The binder covers a patch of strands and loops on a GTP-binding protein from Pseudomonadota. The patch offers nonpolar side chains, among them a proline, a methionine and a phenylalanine, along with positively charged lysine and arginines and some exposed backbone. The binder is a helical miniprotein of 63 residues.

Target sequence: GLLGVGAESEVHIDGRKTHHDHHDGEDDDHDHDAFDSISIKLPQADEAVLLKALTQLVVQHGILRVKGFAAIPGKPMRMLIQGVGTRFDKHFDRAWRTDEERLTNLVLIGQELDAAALEAQLNAAIAG

Starting binder sequence: MSFEEYLMLLIKLYFAAGKGDKDALKEFYKVYKKIENNPELEEYKKKNPEFGMFVESVKREYQ

Predicted complex (target, then binder):
Amino acid sequence: GLLGVGAESEVHIDGRKTHHDHHDGEDDDHDHDAFDSISIKLPQADEAVLLKALTQLVVQHGILRVKGFAAIPGKPMRMLIQGVGTRFDKHFDRAWRTDEERLTNLVLIGQELDAAALEAQLNAAIAG
Amino acid sequence: MSFEEYLMLLIKLYFAAGKGDKDALKEFYKVYKKIENNPELEEYKKKNPEFGMFVESVKREYQ
């Protein structure tokens, strides 16, 4: 099944930063994560250009899932994008609210992801 | 105002919203309420599905 948008759990900071620094006492490689999850913000881009760029990114970097909202120029609604491998579902889900930024926000899930490289590739692809 | 004049205004507000006009949603809803029961609006929505989806989104926001 598709991963839904996770329920937003409340994060509360009690007005002061809690500082703590602790280390596991063991140097052991069994706790390495199998998947990375990175967030990327992009400017508005034509729908076809964005989807082509995402498809290329998925193939080239082994991205497993893509999820987020795209800002499409001239459209008053945000576009929900959900990708599993190279298959993408997309649809407008609601109008942009007056107080939200019209930016594309995507979460990419995969192994050994380099956030700076992925963001640079996407920005170059949607600029061209 | 005639139905045609209200519809033209809705269309202008739709495109203004697409360009980021922050007041366009609220104004769209006000104008929409003037003609919401007119069957010619429903015909326009059927021919223009993205407009129709926008109408439904604005209705949910302001009802």
């Amino acid at each position: 099944g598709l991963l839904g948008v996770g329920a937003e759990s409340e994060v509360h900071i009690d007005g002061r930063k809690t500082h703590h620094d602790h280390h596991d006492g063991e140097d052991d490689d069994h706790d390495h994560d199998a998947f990375d999850s990175i967030s990327i913000k992009l400017p508005q881009a034509d729908e076809a250009v964005l989807l082509k760029a995402l498809t290329q990114l998925v193939v080239q970097h082994g991205i497993l899932r893509v999820k987020g909202f795209a800002a499409i120029p001239g459209k008053p609604m945000r576009m929900l994008i959900q990708g599993v491998g190279t298959r993408f579902d997309k649809h407008f889900d609601r109008a942009w609210r007056t107080d939200e930024e019209r930016l594309t926000n995507l979460v990419l899930i995969g192994q050994e992801l380099d956030a700076a490289a992925l963001e640079a590739q996407l920005n170059a692809a949607i600029a061209g | 105002m005639s139905f045609e004049e209200y519809l033209m205004l809705l269309i202008k507000l739709y495109f203004a919203a697409g360009k980021g006009d922050k007041d366009a949603l609220k104004e769209f809803y006000k104008v929409y309420k003037k003609i919401e029961n007119n069957p010619e609006l429903e015909e326009y929505k059927k021919k223009n599905p993205e407009f129709g989806m926008f109408v439904e989104s604005v209705k949910r926001e302001y009802q």

Two binder helices make the starting interface. From helix 1, Y14 and A17 reach target loop residues P76 and R102. From helix 4, E50, M53, F54, S57 and E61 meet the target stretches K75 to M77 and F92 to R97. Each trial alters the best design so far, called the incumbent, and is compared with it. The structures, and whether each change helps or hurts binding, are computed predictions that no measurement has confirmed.

Trial 1 makes the change E61→K in helix 4, where the glutamate forms a salt bridge with target R97. It is expected to reduce affinity greatly. The variant has no reliable placement on the target, probably because an attraction between opposite charges has become a repulsion between positive ones.

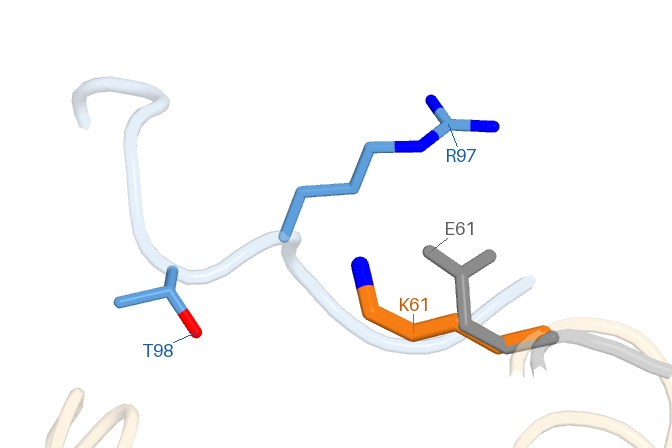
E61→K beside target R97 and T98, with the old side chain in gray, the new one in orange and target residues in blue. Throughout, dashed lines are the polar contacts of just the one model drawn; the text follows the consensus of the predictions, so the two can differ.

Trial 2 tries Y14→F in helix 1, removing the hydroxyl from a ring that rests on target P76. The predicted effect is negative, and the bound arrangement becomes uncertain. The hydroxyl seems to contribute something, although the modelled contacts show no hydrogen bond that would explain it.

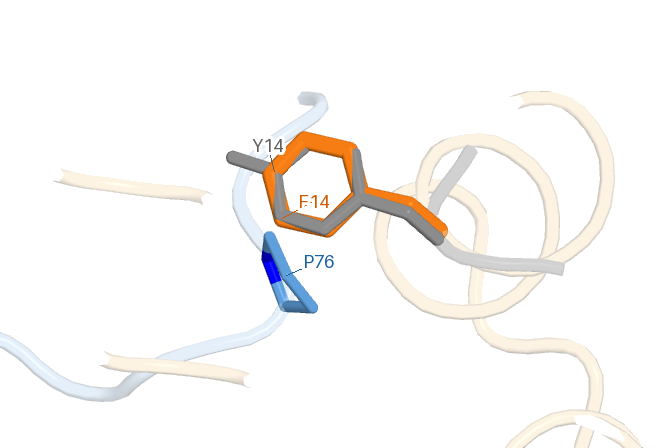
Y14→F next to target P76.

Trial 3 pairs A17→G with E50→K. The backbone of A17 hydrogen-bonds to target R102, while E50 forms a salt bridge with target K75 and lies against F92. The pair comes out far behind in the prediction, with no dependable binding geometry. Lysine may repel target K75, and glycine may loosen helix 1, but their effects cannot be separated.

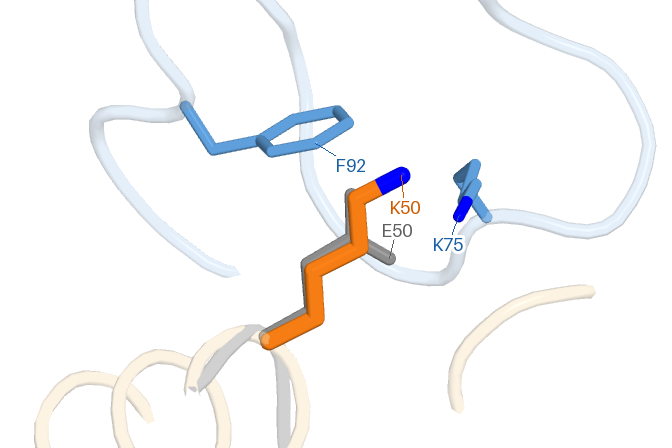
E50→K with target K75 and F92.

Trial 4 combines K22→Y, E50→P and E61→L. Loop residue K22 grazes target T98, and the two glutamates pair with target K75 and R97. The combination is computed to be strongly unfavorable, and no clear complex emerges. Both salt bridges lose their acidic partner, and proline may also distort helix 4, so several causes are plausible.

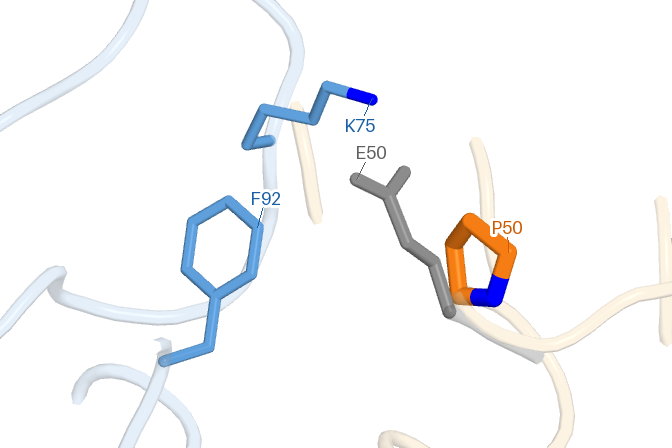
E50→P near target K75 and F92.

Trial 5 returns to the tyrosine on target P76 with Y14→I. A large reduction in affinity is expected, and the binder's position is unresolved. Isoleucine fares worse than phenylalanine did, which suggests that a flat aromatic face suits the proline ring better than a branched aliphatic side chain does.

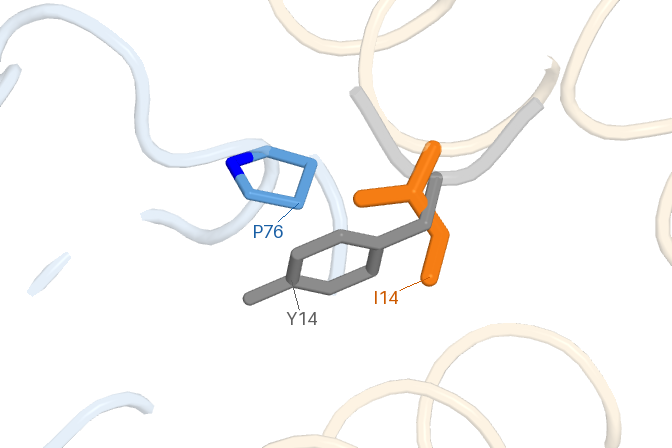
Y14→I beside target P76.

Trial 6 brings together Y6→K in helix 1, K47→E in helix 3 and M53→W in helix 4. Of the old residues, only M53 touches the target consistently, at M77 and F92. This variant comes out ahead in the prediction and becomes the incumbent, with all three changes. W53 sits against target M77, while neither it nor binder E50 touches target F92 in this model. The broad indole may cover the nonpolar surface better, though the other two changes could share the credit.

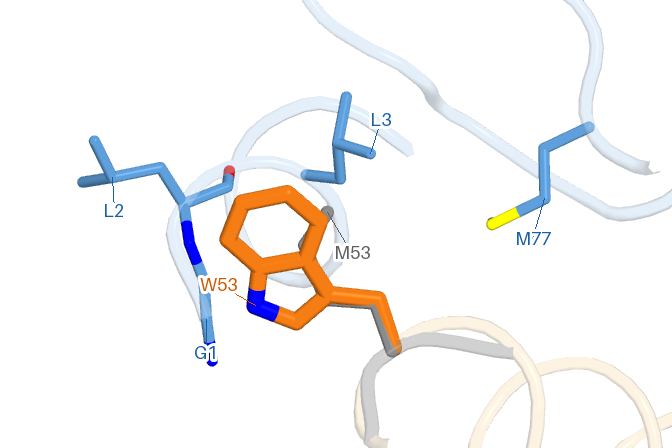
M53→W with target G1, L2, L3 and M77.

Trial 7 applies G20→L and E61→R. In the incumbent, loop residue G20 only brushes target R102, and E61 now makes just light contact with target R97. The predicted effect is strongly negative, leaving no trustworthy picture of the contacts. Arginine, like the earlier lysine, puts positive charge near target R97, and leucine may strain a loop shaped around glycine.

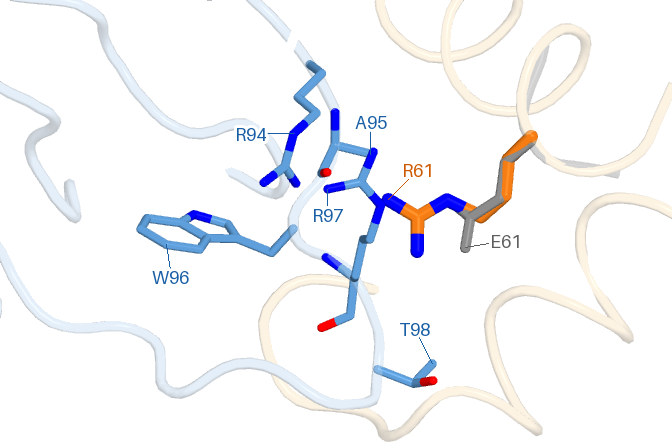
E61→R alongside the target stretch from R94 to T98.

Trial 8 reverses a charge in helix 1 with E4→K, at a position that has no lasting contact with the target. The change is expected to enhance affinity and is carried forward. K4 makes no lasting contact either, so the interface does not explain the gain.

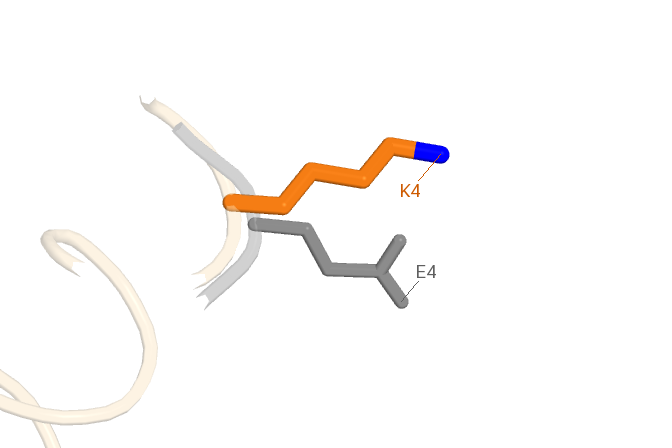
E4→K, with no target residue close enough to draw.

Trial 9 introduces Y14→F, E50→F and S57→V. Y14 rests on target P76 and E50 pairs with target K75, while S57 lies against target R94 and hydrogen-bonds to the backbone of A95. In the prediction the variant falls far behind, without a settled binding mode. Each change removes a polar group, and the lost salt bridge and hydrogen bond may add to the cost already seen for Y14→F alone.

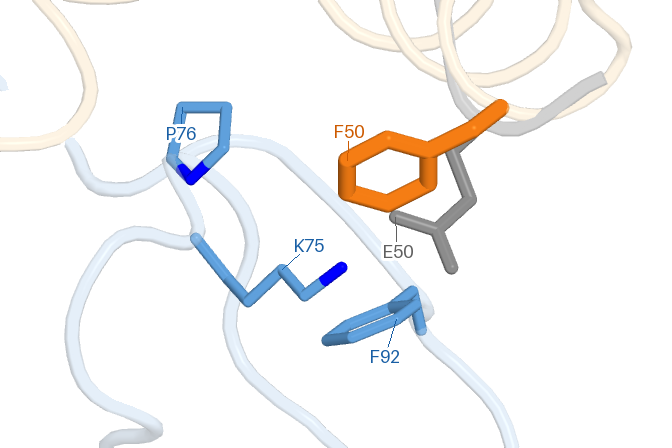
E50→F with target K75, P76 and F92.

Trial 10 makes the single change W53→S. In the current incumbent's model, the tryptophan touches both target M77 and F92. The substitution is computed to be unfavorable. Serine still meets M77 but no longer reaches F92, which supports the idea that a large nonpolar side chain is useful for spanning these two strand residues.

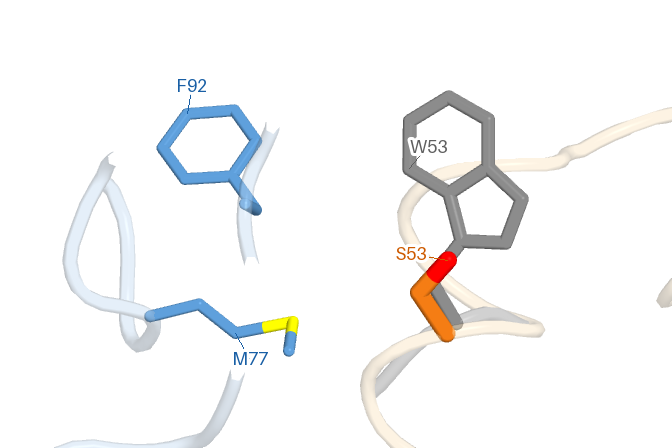
W53→S beside target M77 and F92.

Trial 11 swaps an aromatic ring for an acid with F15→D, at a helix 1 position that does not regularly touch the target. The predicted effect is positive, and D15 joins the incumbent. It gains no steady contact. A longer-range attraction to the basic patch is conceivable, but the contacts themselves offer no explanation.

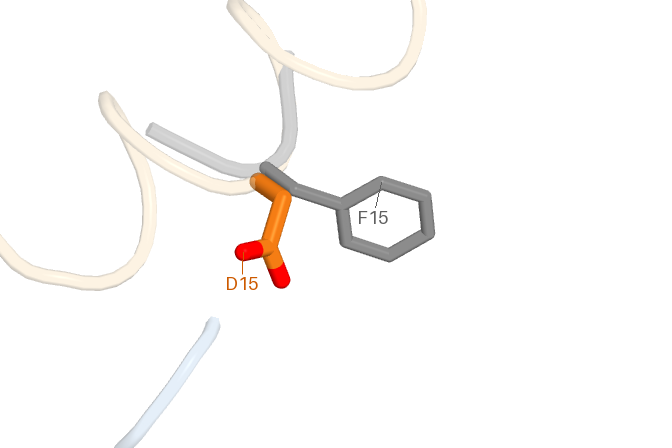
F15→D, with no target residue within drawing range.

Trial 12 combines Y14→K, G20→D and F54→M. Y14 leans on target P76, G20 skims target R102, and F54 in helix 4 nestles against target P76, M77 and A95. Affinity is expected to drop sharply, and the binder cannot be placed with any certainty. Removing both aromatic rings around the target proline is a likely cause, although this trial isolates none of the changes.

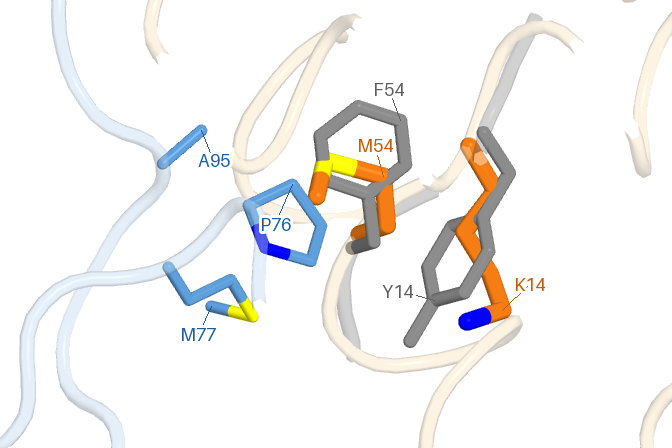
F54→M and Y14→K with target P76, M77 and A95.

Trial 13 tests P49→S, early in helix 4, where the proline has no persistent target contact. The two designs come out about level in the prediction, so the incumbent keeps P49. Serine also stays clear of the target, and the position appears to tolerate either residue.

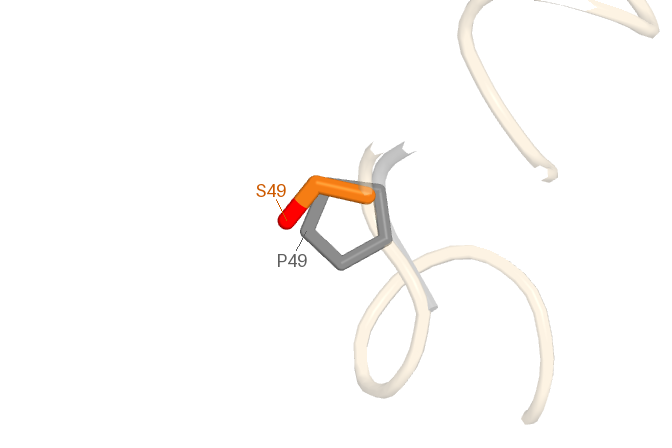
P49→S, with no target residue near enough to show.

Trial 14 removes a hydroxyl through S57→A. The serine contacts target R94 and hydrogen-bonds to the backbone of target A95. This change is computed to be highly unfavorable. Alanine touches target M77 instead and keeps neither original interaction. The hydrogen bond probably helps hold helix 4 in register against the target loop, a job that a methyl group cannot do.

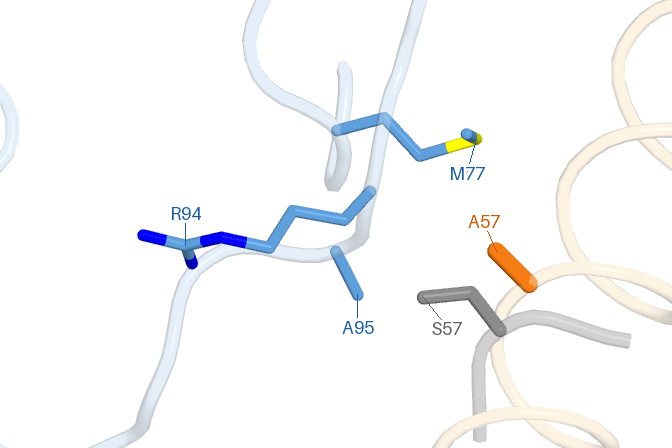
S57→A among target M77, R94 and A95.

Trial 15 couples E40→K in helix 3 with W53→P. E40 has no stable partner on the target, whereas W53 spans target M77 and F92. The variant comes out far behind in the prediction, and its docking is ill-defined. Proline is the likelier cause, since it removes the large ring and interrupts the backbone hydrogen bonding of helix 4, but E40→K is not tested alone.

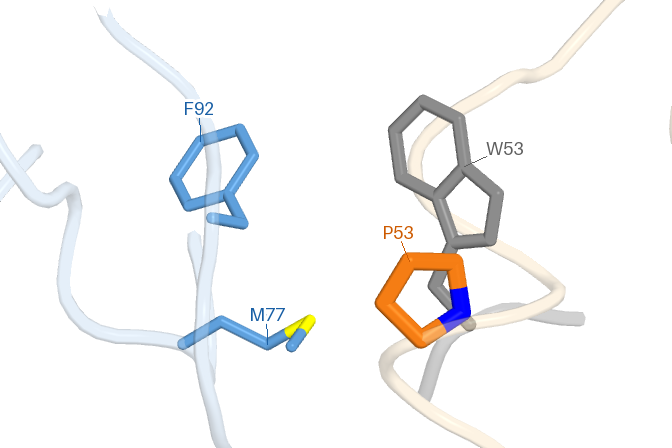
W53→P next to target M77 and F92.

Trial 16 shrinks two residues, with D23→G in helix 2 and V55→A in helix 4. Neither is in steady contact with the target. Together they are expected to enhance affinity, and both pass into the incumbent. The new residues remain off the interface, but the backbone of binder G18 gains a hydrogen bond to target R102. One or both changes may let the end of helix 1 settle closer to that arginine.

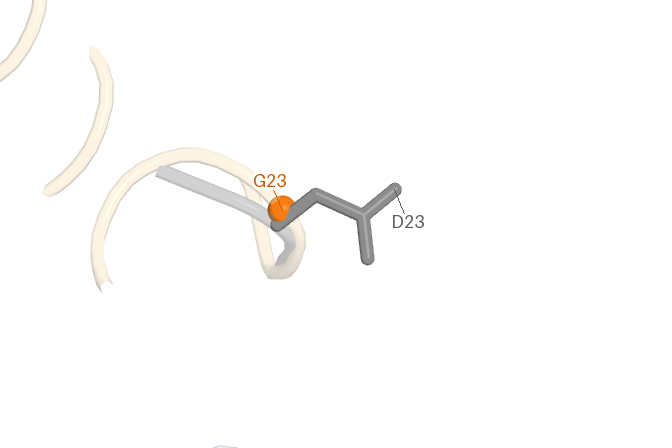
D23→G, with no target residue close enough to appear.

Trial 17 makes E50→V and W53→F. In the incumbent, E50 pairs with target K75 and again touches F92, while W53 covers target M77 and F92. The predicted effect is large and negative, with no reliable bound structure. Valine cannot form the salt bridge, and phenylalanine offers less surface than tryptophan, so either or both may be responsible.

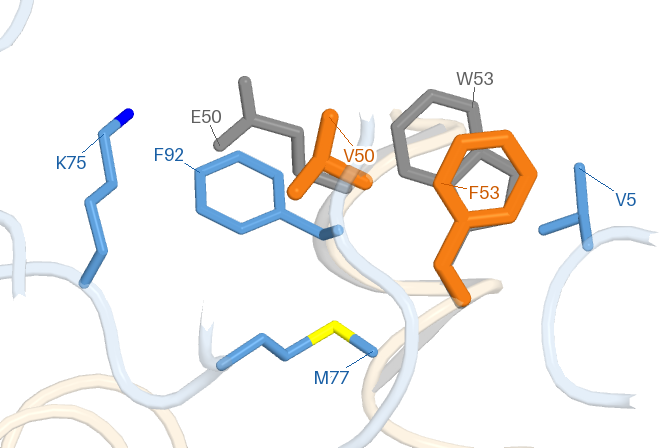
W53→F and E50→V with target V5, K75, M77 and F92.

Trial 18 joins L25→N in helix 2 to E50→D. L25 lightly touches target A95 and W96, and E50 engages target K75 and F92. The pair is expected to reduce affinity markedly. N25 gains a hydrogen bond to the backbone of target W96, and D50 keeps the salt bridge to K75. However, D50 misses target F92, and the bridge from binder E61 to target R97 disappears. The shorter acid or the new polar contact may shift the binder, at a cost that one added hydrogen bond does not repay.

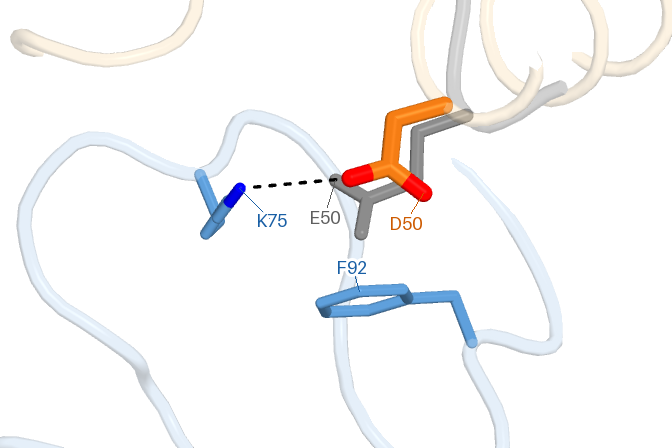
E50→D beside target K75 and F92.

Trial 19 applies A17→Q, G18→Q and F54→Y. The backbones of A17 and G18 both hydrogen-bond to target R102, and F54 fits against target P76, M77 and A95. The set is computed to be very unfavorable, and no convincing placement results. The glutamines may crowd the approach to the arginine, or the tyrosine hydroxyl may sit poorly in a largely nonpolar site.

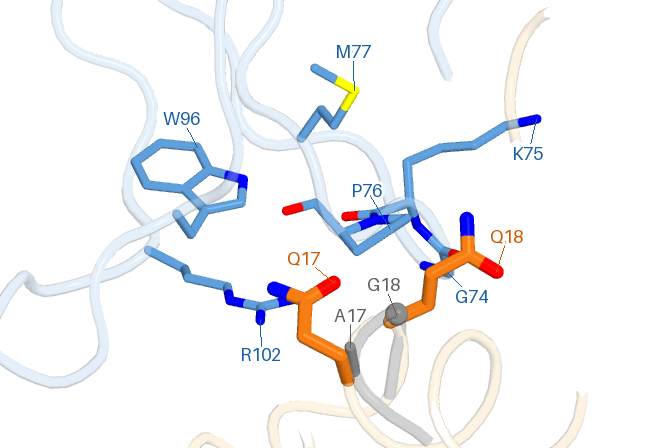
G18→Q and A17→Q with target residues including P76, W96 and R102.

The best design overall is the incumbent from trial 16, which carries E4→K, Y6→K, F15→D, D23→G, K47→E, M53→W and V55→A. It comes out far ahead of the starting design in the prediction, and its interface is modelled with confidence.

Final binder sequence: MSFKEKLMLLIKLYDAAGKGDKGALKEFYKVYKKIENNPELEEYKKENPEFGWFAESVKREYQ

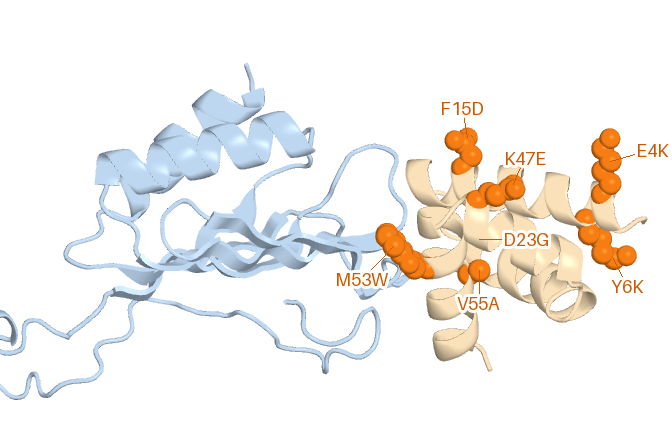
The final complex, with the target in pale blue, the binder in pale orange and side chains that differ from the start as orange spheres.

Against this target, the predictions favor an aromatic center held in place by polar contacts. Binder Y14 and F54 meet target P76, with F54 also covering M77 and A95. Tyrosine is preferred at 14, while F54 is only ever replaced alongside other residues, so its case is less direct. Position 53 appears best served by a large nonpolar side chain, such as tryptophan, that reaches target M77 and F92.

Around that center, the predictions favor serine at 57 to bond with the backbone of target A95, and glutamates at 50 and 61 to pair with target K75 and R97. The best design also keeps small residues at 17 and 18, whose backbones meet target R102, and its K22 rests on target T98.

The things to avoid are positive charge at 50 or 61, loss of the hydroxyl at 14 or 57, and a small residue at 53, and probably also proline at the contact positions of helix 4. With the interface preserved, positions outside it, such as 4 and 15, are worth exploring, since they can improve predicted affinity without touching the target.